# Fitting a helical minibinder to a CheW-like domain

The site on this CheW-like domain-containing protein from Bacillaceae mixes hydrophobic side chains with charged residues and exposed backbone. A binder has to cover the greasy surface while compensating the polar groups that it takes away from water. Every structure and outcome here is computed, and none is measured.

Target sequence: MKTNENHQNTVTLPEEMMLVEFYLGKELFGIPVKNVNEIIMPTQVTPVPRSKPYIEGITDIRGEVLPVIDLAMFLSIPVQENSEQDRFIVTEISEQRAIFHVSGVEQILSVTKIEKPNDLSNRNQFVSGVIRNQEQIILLLDFEKMFSEIIALNEPEM

Starting minibinder, 81 residues: SRNFTRRQRRQMEELLRVIGRIARNPYFDARRNALVLILLYNFYYSLEDQEDIDELRRLLEEVERITERRRRMIERLEGRQ

Backbone model:
């Protein structure tokens, strides 16, 4: 049996990259460990009126108030109602602090090879790569681009 | 006159308490929490009730004052060489 073996769009990294593997619905995504401060159980979130739908609100983590982003909603990924597997990923991205509400955290991976996005993944402009781990397909998100876009979308339209 | 339902009023009061905690936190840094401030100012500009406007303005001004005070402290520490 032969598979399609076109690997021309694979990048081999000069050093291993450590990722936290997480779910949005049933789909697997990755965030670089360097951007993750901690992973916690969801906490009570205070809504901010007039926020975009994917902004759940703000929450206090040990005296620091952080925004909570429903990542699946922002990316238009269908998910079931919240579950006990849900987690908050507390992040620092380009010195900005934020929480991403995700459907669960699977594991930490070390990767050296990243494939470029194909036609199936190009509907999401924030997918920067595809990682194959055994039978899993993991979508790498460009969190810097994504968070910069979230900031821009929430600025006043004056 | 008020333009919130009873549930919306309770949410408003809870939000004001959270903002008050930010205003009393000397380590809050608006530069690292830009989205939070954007959200709070969007909310501020949506208010119609003068008491709510005055209360939230006061809190946001305190948050900005603490951010500025922290900036000045950092500059002094870096400049004492």
């Amino acid at each position: 049996m032969k598979t399609n073996e076109n690997h021309q769009n694979t990048v081999t990294l000069p050093e291993e990259m450590m990722l936290v593997e997480f779910y949005l619905g049933k789909e697997l995504f990755g965030i670089p460990v360097k951007n993750v401060n901690e992973i916690i159980m969801p906490t009570q979130v205070t809504p901010v009126p007039r926020s975009k739908p994917y902004i759940e609100g703000i929450t206090d983590i040990r005296g620091e108030v952080l925004p909570v982003i429903d990542l699946a909603m922002f990316l238009s990924i269908p998910v079931q109602e919240n579950s006990e597997q849900d987690r908050f990923i507390v992040t620092e991205i380009s010195e900005q602090r934020a929480i991403f509400h995700v459907s669960g955290v699977e594991q930490i991976l070390s990767v050296t090879k990243i494939e470029k996005p194909n036609d199936l993944s190009n509907r999401n402009q924030f997918v920067s790569g595809v990682i194959r781990n055994q039978e899993q397909i993991i979508l790498l998100l460009d969190f810097e681009k994504m968070f910069s876009e979230i900031i821009a979308l929430n600025e006043p339209e004056m | 006159s008020r333009n919130f339902t009873r549930r919306q009023r309770r949410q408003m009061e809870e939000l004001l308490r959270v903002i008050g905690r930010i205003a009393r936190n000397p380590y809050f840094d608006a530069r690292r929490n830009a989205l939070v401030l954007i959200l709070l100012y969007n909310f501020y500009y949506s208010l119609e009730d003068q008491e709510d406007i005055d209360e939230l303005r006061r809190l946001l001004e305190e948050v900005e004052r603490i951010t500025e005070r922290r900036r000045r402290m950092i500059e002094r520490l870096e400049g004492r060489q």

Each candidate is made from the parent, the best design so far, and compared with it. Target residues are always labeled as such, and all others are the binder's.

## Helix 2 and its surroundings

The L35F variant is predicted to bind less tightly than the parent and is dropped. In helix 2, L35 rests against target P67, F147 and N154. Phenylalanine keeps these neighbors and also reaches target I55, I69, I150 and I151. The ring touches more of this largely hydrophobic pocket, but may be too bulky or rigid to sit comfortably in it.

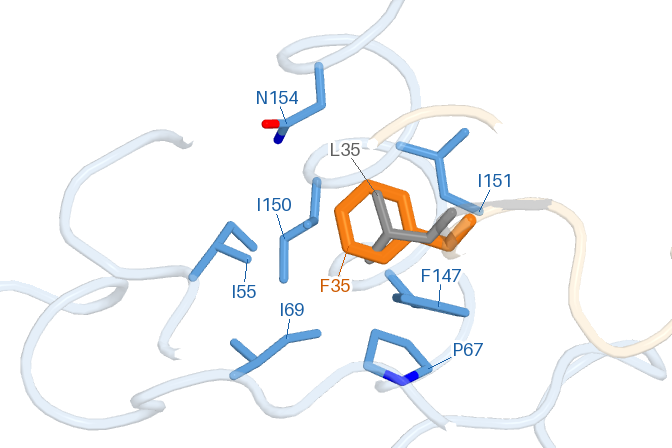
L35F, with the old side chain in gray, the new one in orange, and target I55, P67, I69, F147, I150, I151 and N154 in blue. Only one of the repeated predictions is pictured each time, with dashes for its possible hydrogen bonds; the text follows the consensus of the predictions, so the two can differ.

Judged against the parent, N25Y/L39Y/L40Y greatly diminishes predicted binding and is discarded. In the parent, loop residue N25 hydrogen-bonds to the backbone of target G63, while in helix 2 L39 meets target I55 and L40 grazes target I58. The variant cannot be placed reliably on the target. Large, polar-tipped rings may crowd the helix 2 face, though no single edit can be blamed.

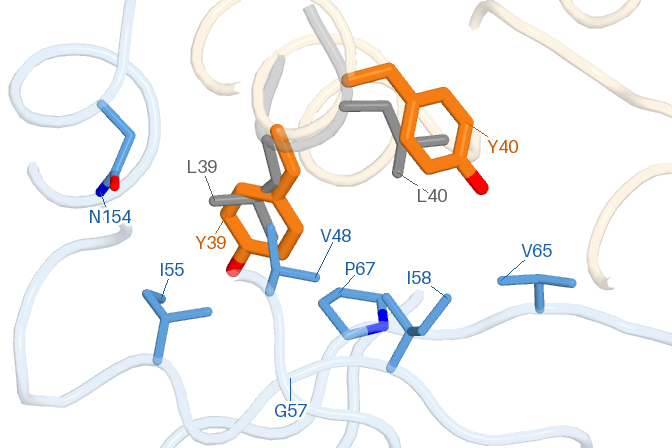
L39Y and L40Y, with target V48, I55, G57, I58, V65, P67 and N154.

## Helix 3 and the edges of the interface

The L56M variant is expected to bind more avidly and becomes the parent. Neither leucine nor methionine at this helix 3 position keeps a steady hold on the target, so the contacts do not explain the gain. The more flexible side chain might alter how the binder's helices settle together.

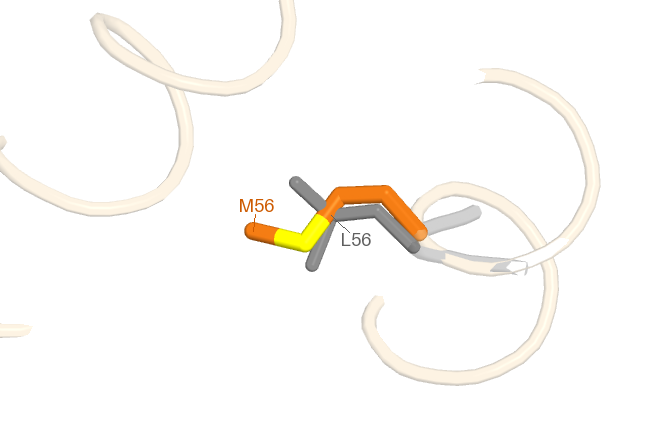
L56M, with no target residue near enough to draw.

For Q8E/S46Q/M56L, the computed effect on binding is unfavorable, so M56 stays. In helix 1, E8 forms a salt bridge to target R50 where Q8 has no steady partner. Position 46 in helix 2 lies against that same arginine before and after. F4 also gains contact with target R50, and Q11 with target P47. Undoing the previous gain may outweigh these additions, but the edits are not tested separately.

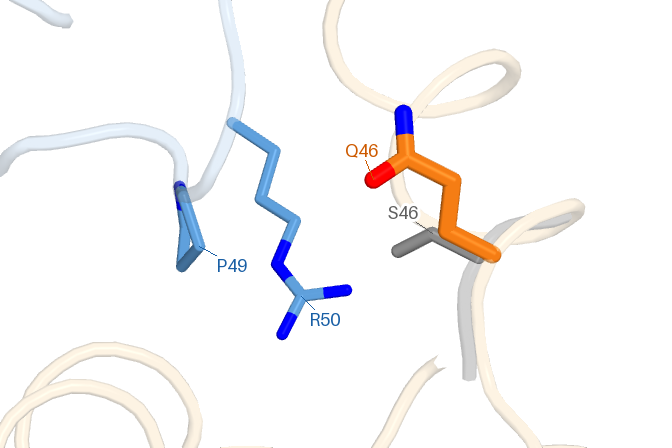
S46Q beside target P49 and R50.

The takeaway for S1R is that predicted binding holds steady, and the edit is not kept. Neither residue at the N-terminus engages the target consistently, so the added charge has no evident partner.

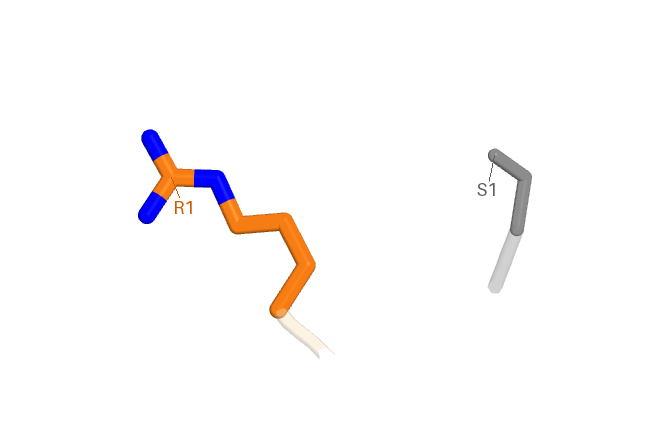
S1R, with the old binder laid onto the new pose and no target residue close enough to show.

## Helices 1 and 2 over the target's strands

The L40F form is modelled to grip the target about as tightly as the parent, which keeps L40. The ring turns a glancing contact between helix 2 and target I58 into real packing, and Y45 picks up target P156. However, V36 loses target I58 and L15 loses target T46, so the changes may cancel.

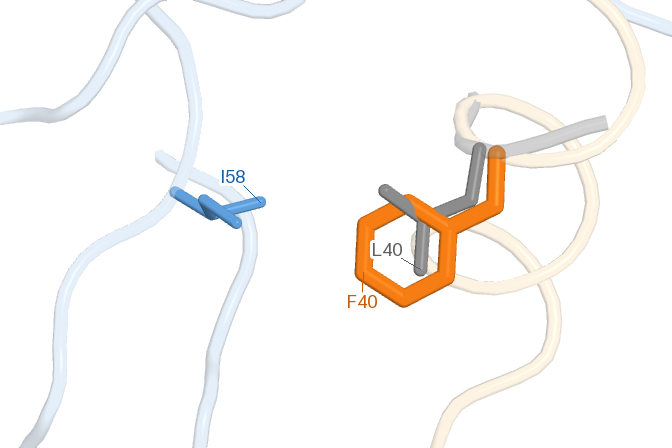
L40F next to target I58.

The Q11E variant is predicted to bind about as tightly as the parent and is set aside. Both side chains at this helix 1 position only brush target P47, which offers a carboxylate no charge to pair with.

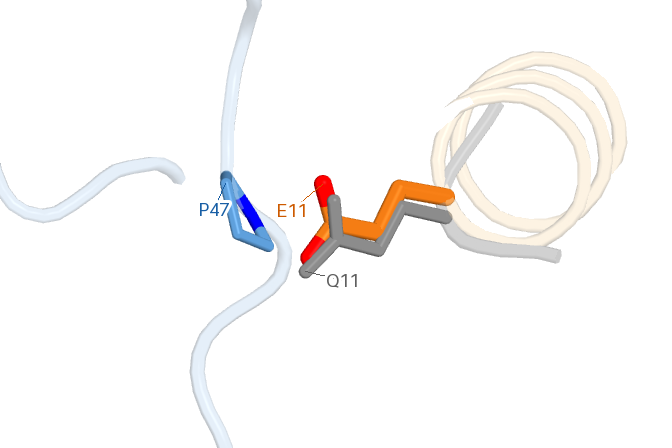
Q11E near target P47.

Judged against the parent, I22L leaves predicted binding about the same, and I22 stays. Either isomer packs from helix 1 against target V65, suggesting that this hydrophobic contact tolerates a change in branching.

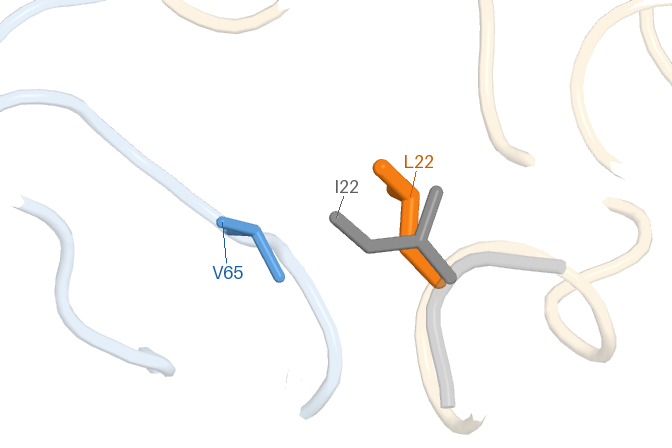
I22L beside target V65.

## The connecting loop and the start of helix 2

The R21I/N25W/N33Y variant is expected to bind less avidly than the parent and is dropped. In helix 1, I21 gives up the salt bridge from R21 to target D60. In the loop, W25 trades a hydrogen bond to the backbone of target G63 for packing on target E64. Where N33 only skims the surface, Y33 hydrogen-bonds to target E64 and lies against target L66 and R97. Meanwhile, R31 and A34 lose their backbone hydrogen bonds to target Q96. The new packing plausibly fails to repay the lost polar interactions.

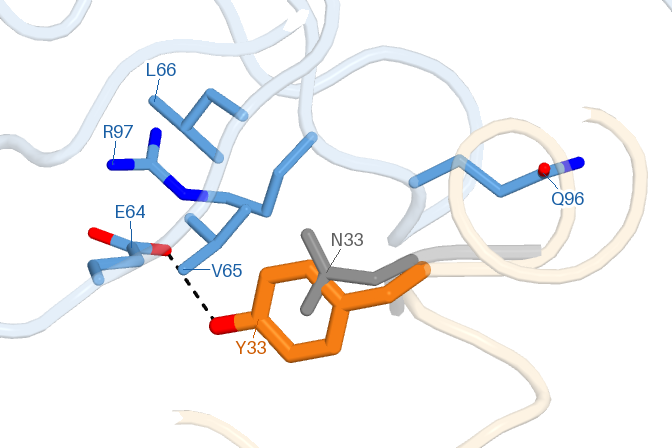
N33Y among target E64, V65, L66, Q96 and R97.

For N33S, the computed effect is neutral, and the parent is unchanged. Serine lightly touches target V65 and Q96, part of the patch that asparagine skims. A small polar residue seems sufficient here.

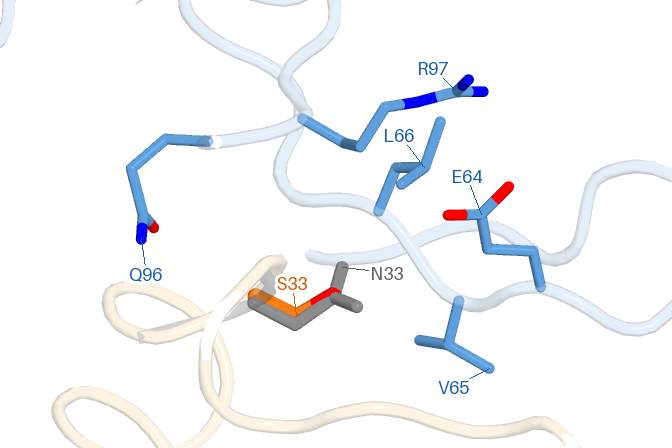
N33S with target E64, V65, L66, Q96 and R97.

With N33F, predicted binding deteriorates, so N33 remains. The ring makes fuller contact with target E64, L66 and R97, but L35 and I38 both lose target I151. Both candidates with an aromatic residue at position 33 fare worse, which suggests that bulk here disturbs the seating of nearby residues.

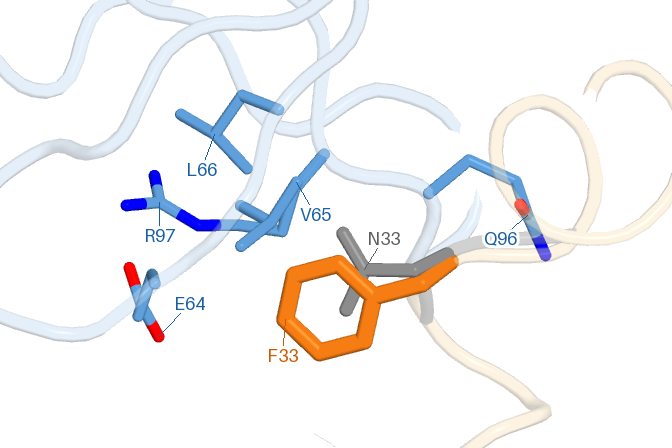
N33F with target E64, V65, L66, Q96 and R97.

The R32L form is modelled to grip less tightly and is not kept. Loop residue R32 forms a salt bridge with target E92. It also pairs backbone to backbone with target R97 and packs against it, despite their like charges. Leucine loses all of this and merely grazes target V65, while E14 loses target T46. The loop appears to need a polar anchor here.

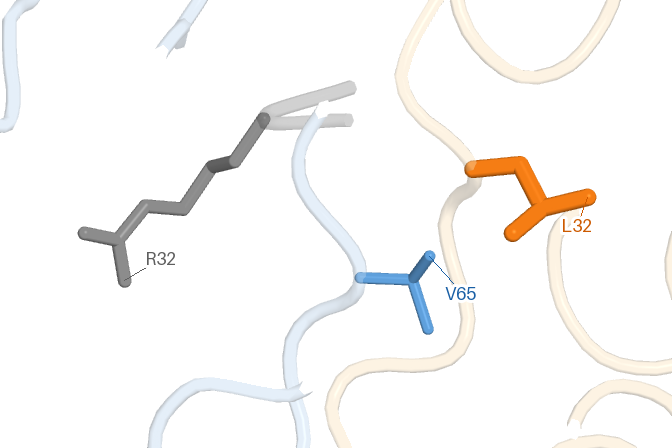
R32L near target V65, with the old binder laid onto the new pose.

The L35A variant is predicted to bind far less tightly than the parent and is discarded. In this parent L35 touches target P67, F147, I151 and N154, of which alanine reaches only the proline. The pocket is probably left underfilled. With phenylalanine also unfavorable, leucine looks the best fit of the three.

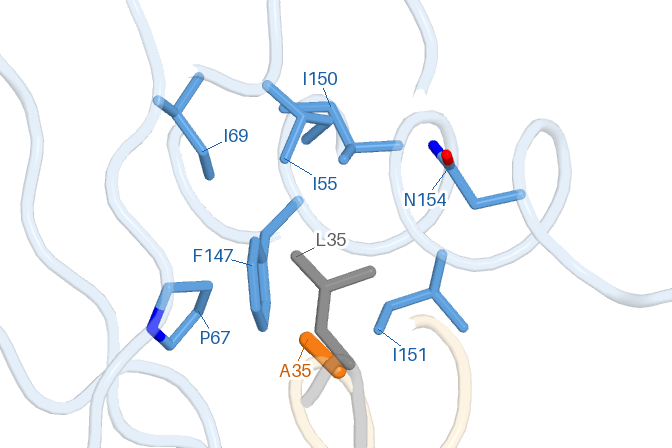
L35A amid target I55, P67, I69, F147, I150, I151 and N154.

Judged against the parent, A34W brings no real change in predicted binding, and A34 stays. This helix 2 position keeps its backbone hydrogen bond to target Q96. The indole gains target I151 as L35 and I38 lose it, apparently exchanging one source of hydrophobic cover for another.

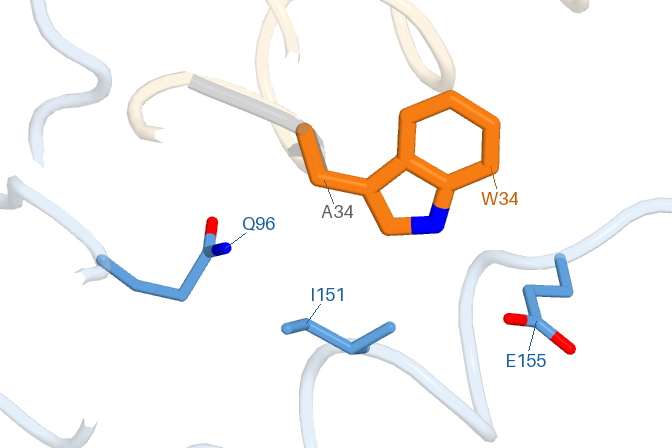
A34W with target Q96, I151 and E155.

## The N-terminus and the helical bundle

The N3S variant is expected to bind about as well as the parent and is not carried forward. Neither side chain in this N-terminal loop has a lasting target contact.

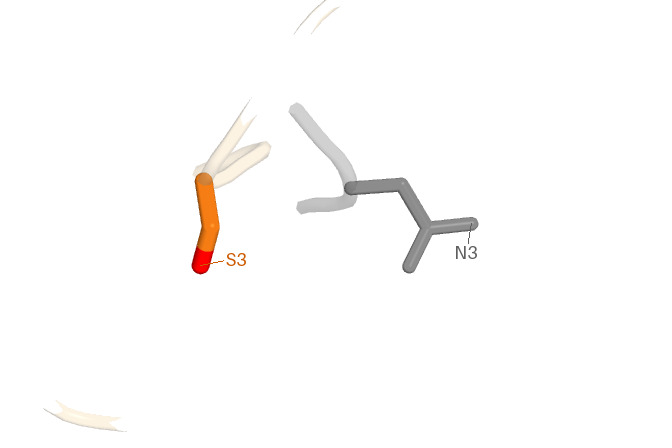
N3S, with the old binder laid onto the new pose and no target residue within drawing range.

For M12I/L40F/E62Q, the computed effect is favorable, and this candidate becomes the parent. F40 again packs against target I58, which leucine only grazes. Position 12 in helix 1 and position 62 in helix 3 have no steady target contact before or after. L35 gains target I69 and Y45 gains target P156, while N25 loses its bond to target G63 and V36 loses target I58. Since L40F alone is neutral, the gain seems to need at least one of its companions, perhaps acting through the bundle's own packing or charge.

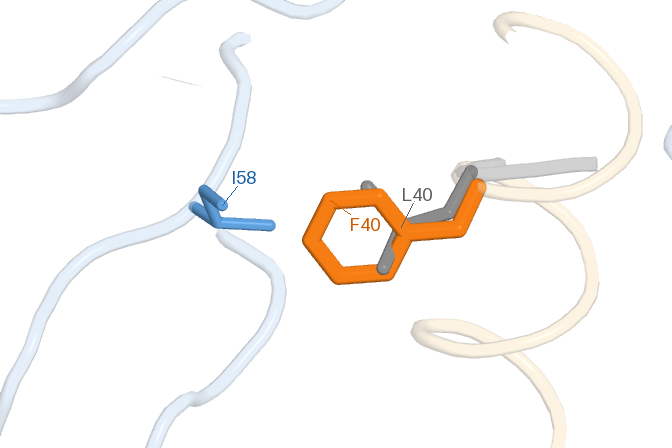
L40F, from the combined edit, beside target I58.

## The connecting loop and the length of helix 2

With R32Q, predicted binding improves, and the edit joins the parent. Glutamine replaces the salt bridge to target E92 with a hydrogen bond and keeps both the backbone pairing and the packing with target R97. It probably helps by removing a positive charge beside that arginine while preserving the polar anchor that leucine loses. The pose also shifts. F28 meets target V65, N33 hydrogen-bonds to that residue's backbone, and V36 regains target I58. In helix 1, L15 leaves target T46 and V48, and V18 leaves target I58.

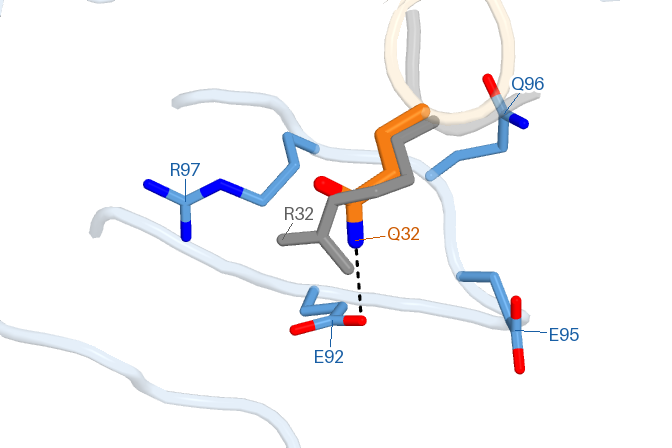
R32Q with target E92, E95, Q96 and R97.

The F40Y/N42A/S46A form is modelled to grip less tightly and is dropped. All three edits lie in helix 2. Y40 only brushes target I58, against which F40 packs. A42 loses the hydrogen bond to the backbone of target N154, and A46 still touches target R50 but without the parent's backbone hydrogen bond. F28 and N33 also let go of target V65. New packing by L35, L39 and F43 apparently cannot compensate, though each edit's share is unknown.

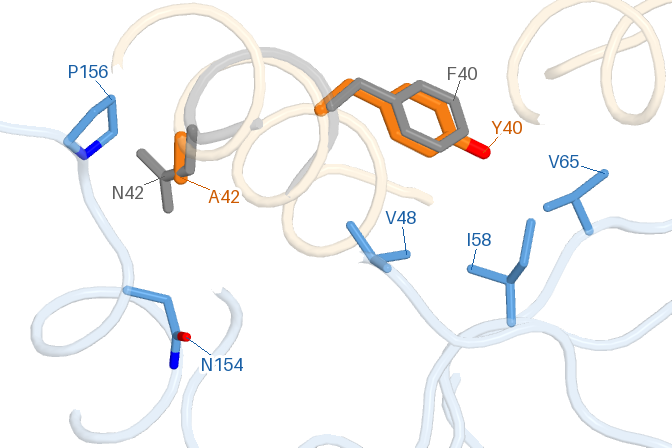
N42A and F40Y, with target V48, I58, V65, N154 and P156.

The A34Y/F43V/L59G variant is predicted to bind far less tightly than the parent and is discarded. Y34 reaches target I151 and hydrogen-bonds to target E155, but loses the backbone bond to target Q96. F43 in helix 2 and L59 in helix 3 both cover target V48 in the parent, whereas V43 keeps only target P49 and G59 scarcely touches target I58. R31 gains a salt bridge to target E95, yet R31, Q32 and N42 lose their hydrogen bonds to target Q96, E92 and N154, respectively. Uncovering target V48 and weakening a helix with glycine are plausible causes, neither tested alone.

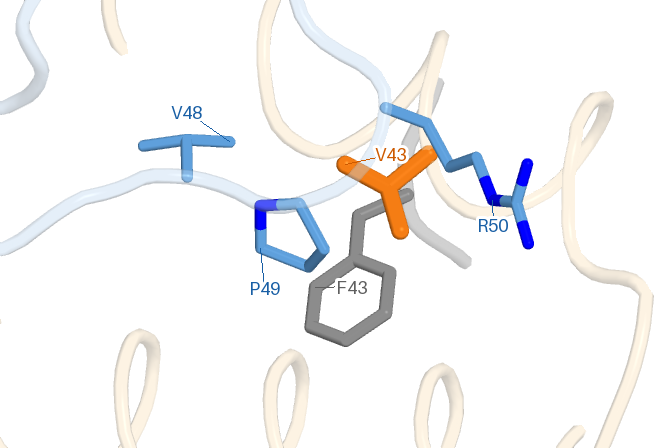
F43V beside target V48, P49 and R50.

## The whole interface

The best design carries M12I/R32Q/L40F/L56M/E62Q and is predicted to bind far better than the starting minibinder.

Final sequence: SRNFTRRQRRQIEELLRVIGRIARNPYFDARQNALVLILFYNFYYSLEDQEDIDEMRRLLEQVERITERRRRMIERLEGRQ

Its confidently modelled interface uses the connecting loop and helices 2 and 3, whereas the starting one uses that loop and helices 1 and 2. Q62, without a partner when introduced, now hydrogen-bonds to target T46.

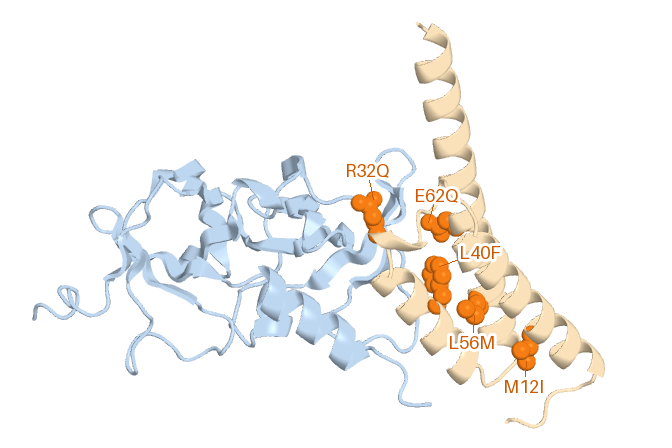
The final complex, with the target in pale blue, the binder in pale orange and side chains that differ from the start as orange spheres.

The predictions favor a closely fitted hydrophobic face on helix 2. The clearest preference is for leucine at position 35, against target P67, F147 and I151. Alongside it, V36 and F40 cover target I58, and L39 and F43 join L59 of helix 3 over target V48.

Around that face, they favor a neutral polar residue at position 32 that can bond to target E92 without repelling target R97, and a small residue at position 33. The best model also retains backbone hydrogen bonds from R31 and A34 to target Q96, and the bond from N42 to target N154. Its salt bridges, from E48 and D52 to target R50 and from R69 to target D60, are not tested by any edit.

The predictions disfavor alanine or phenylalanine at position 35, leucine at 32 and aromatic rings at 33. Less certainly, because the edits come in groups, they disfavor tyrosines at 39 and 40 and smaller side chains at 42, 43, 46 and 59. On this target, added contact often brings no predicted benefit when it displaces an interaction already in place.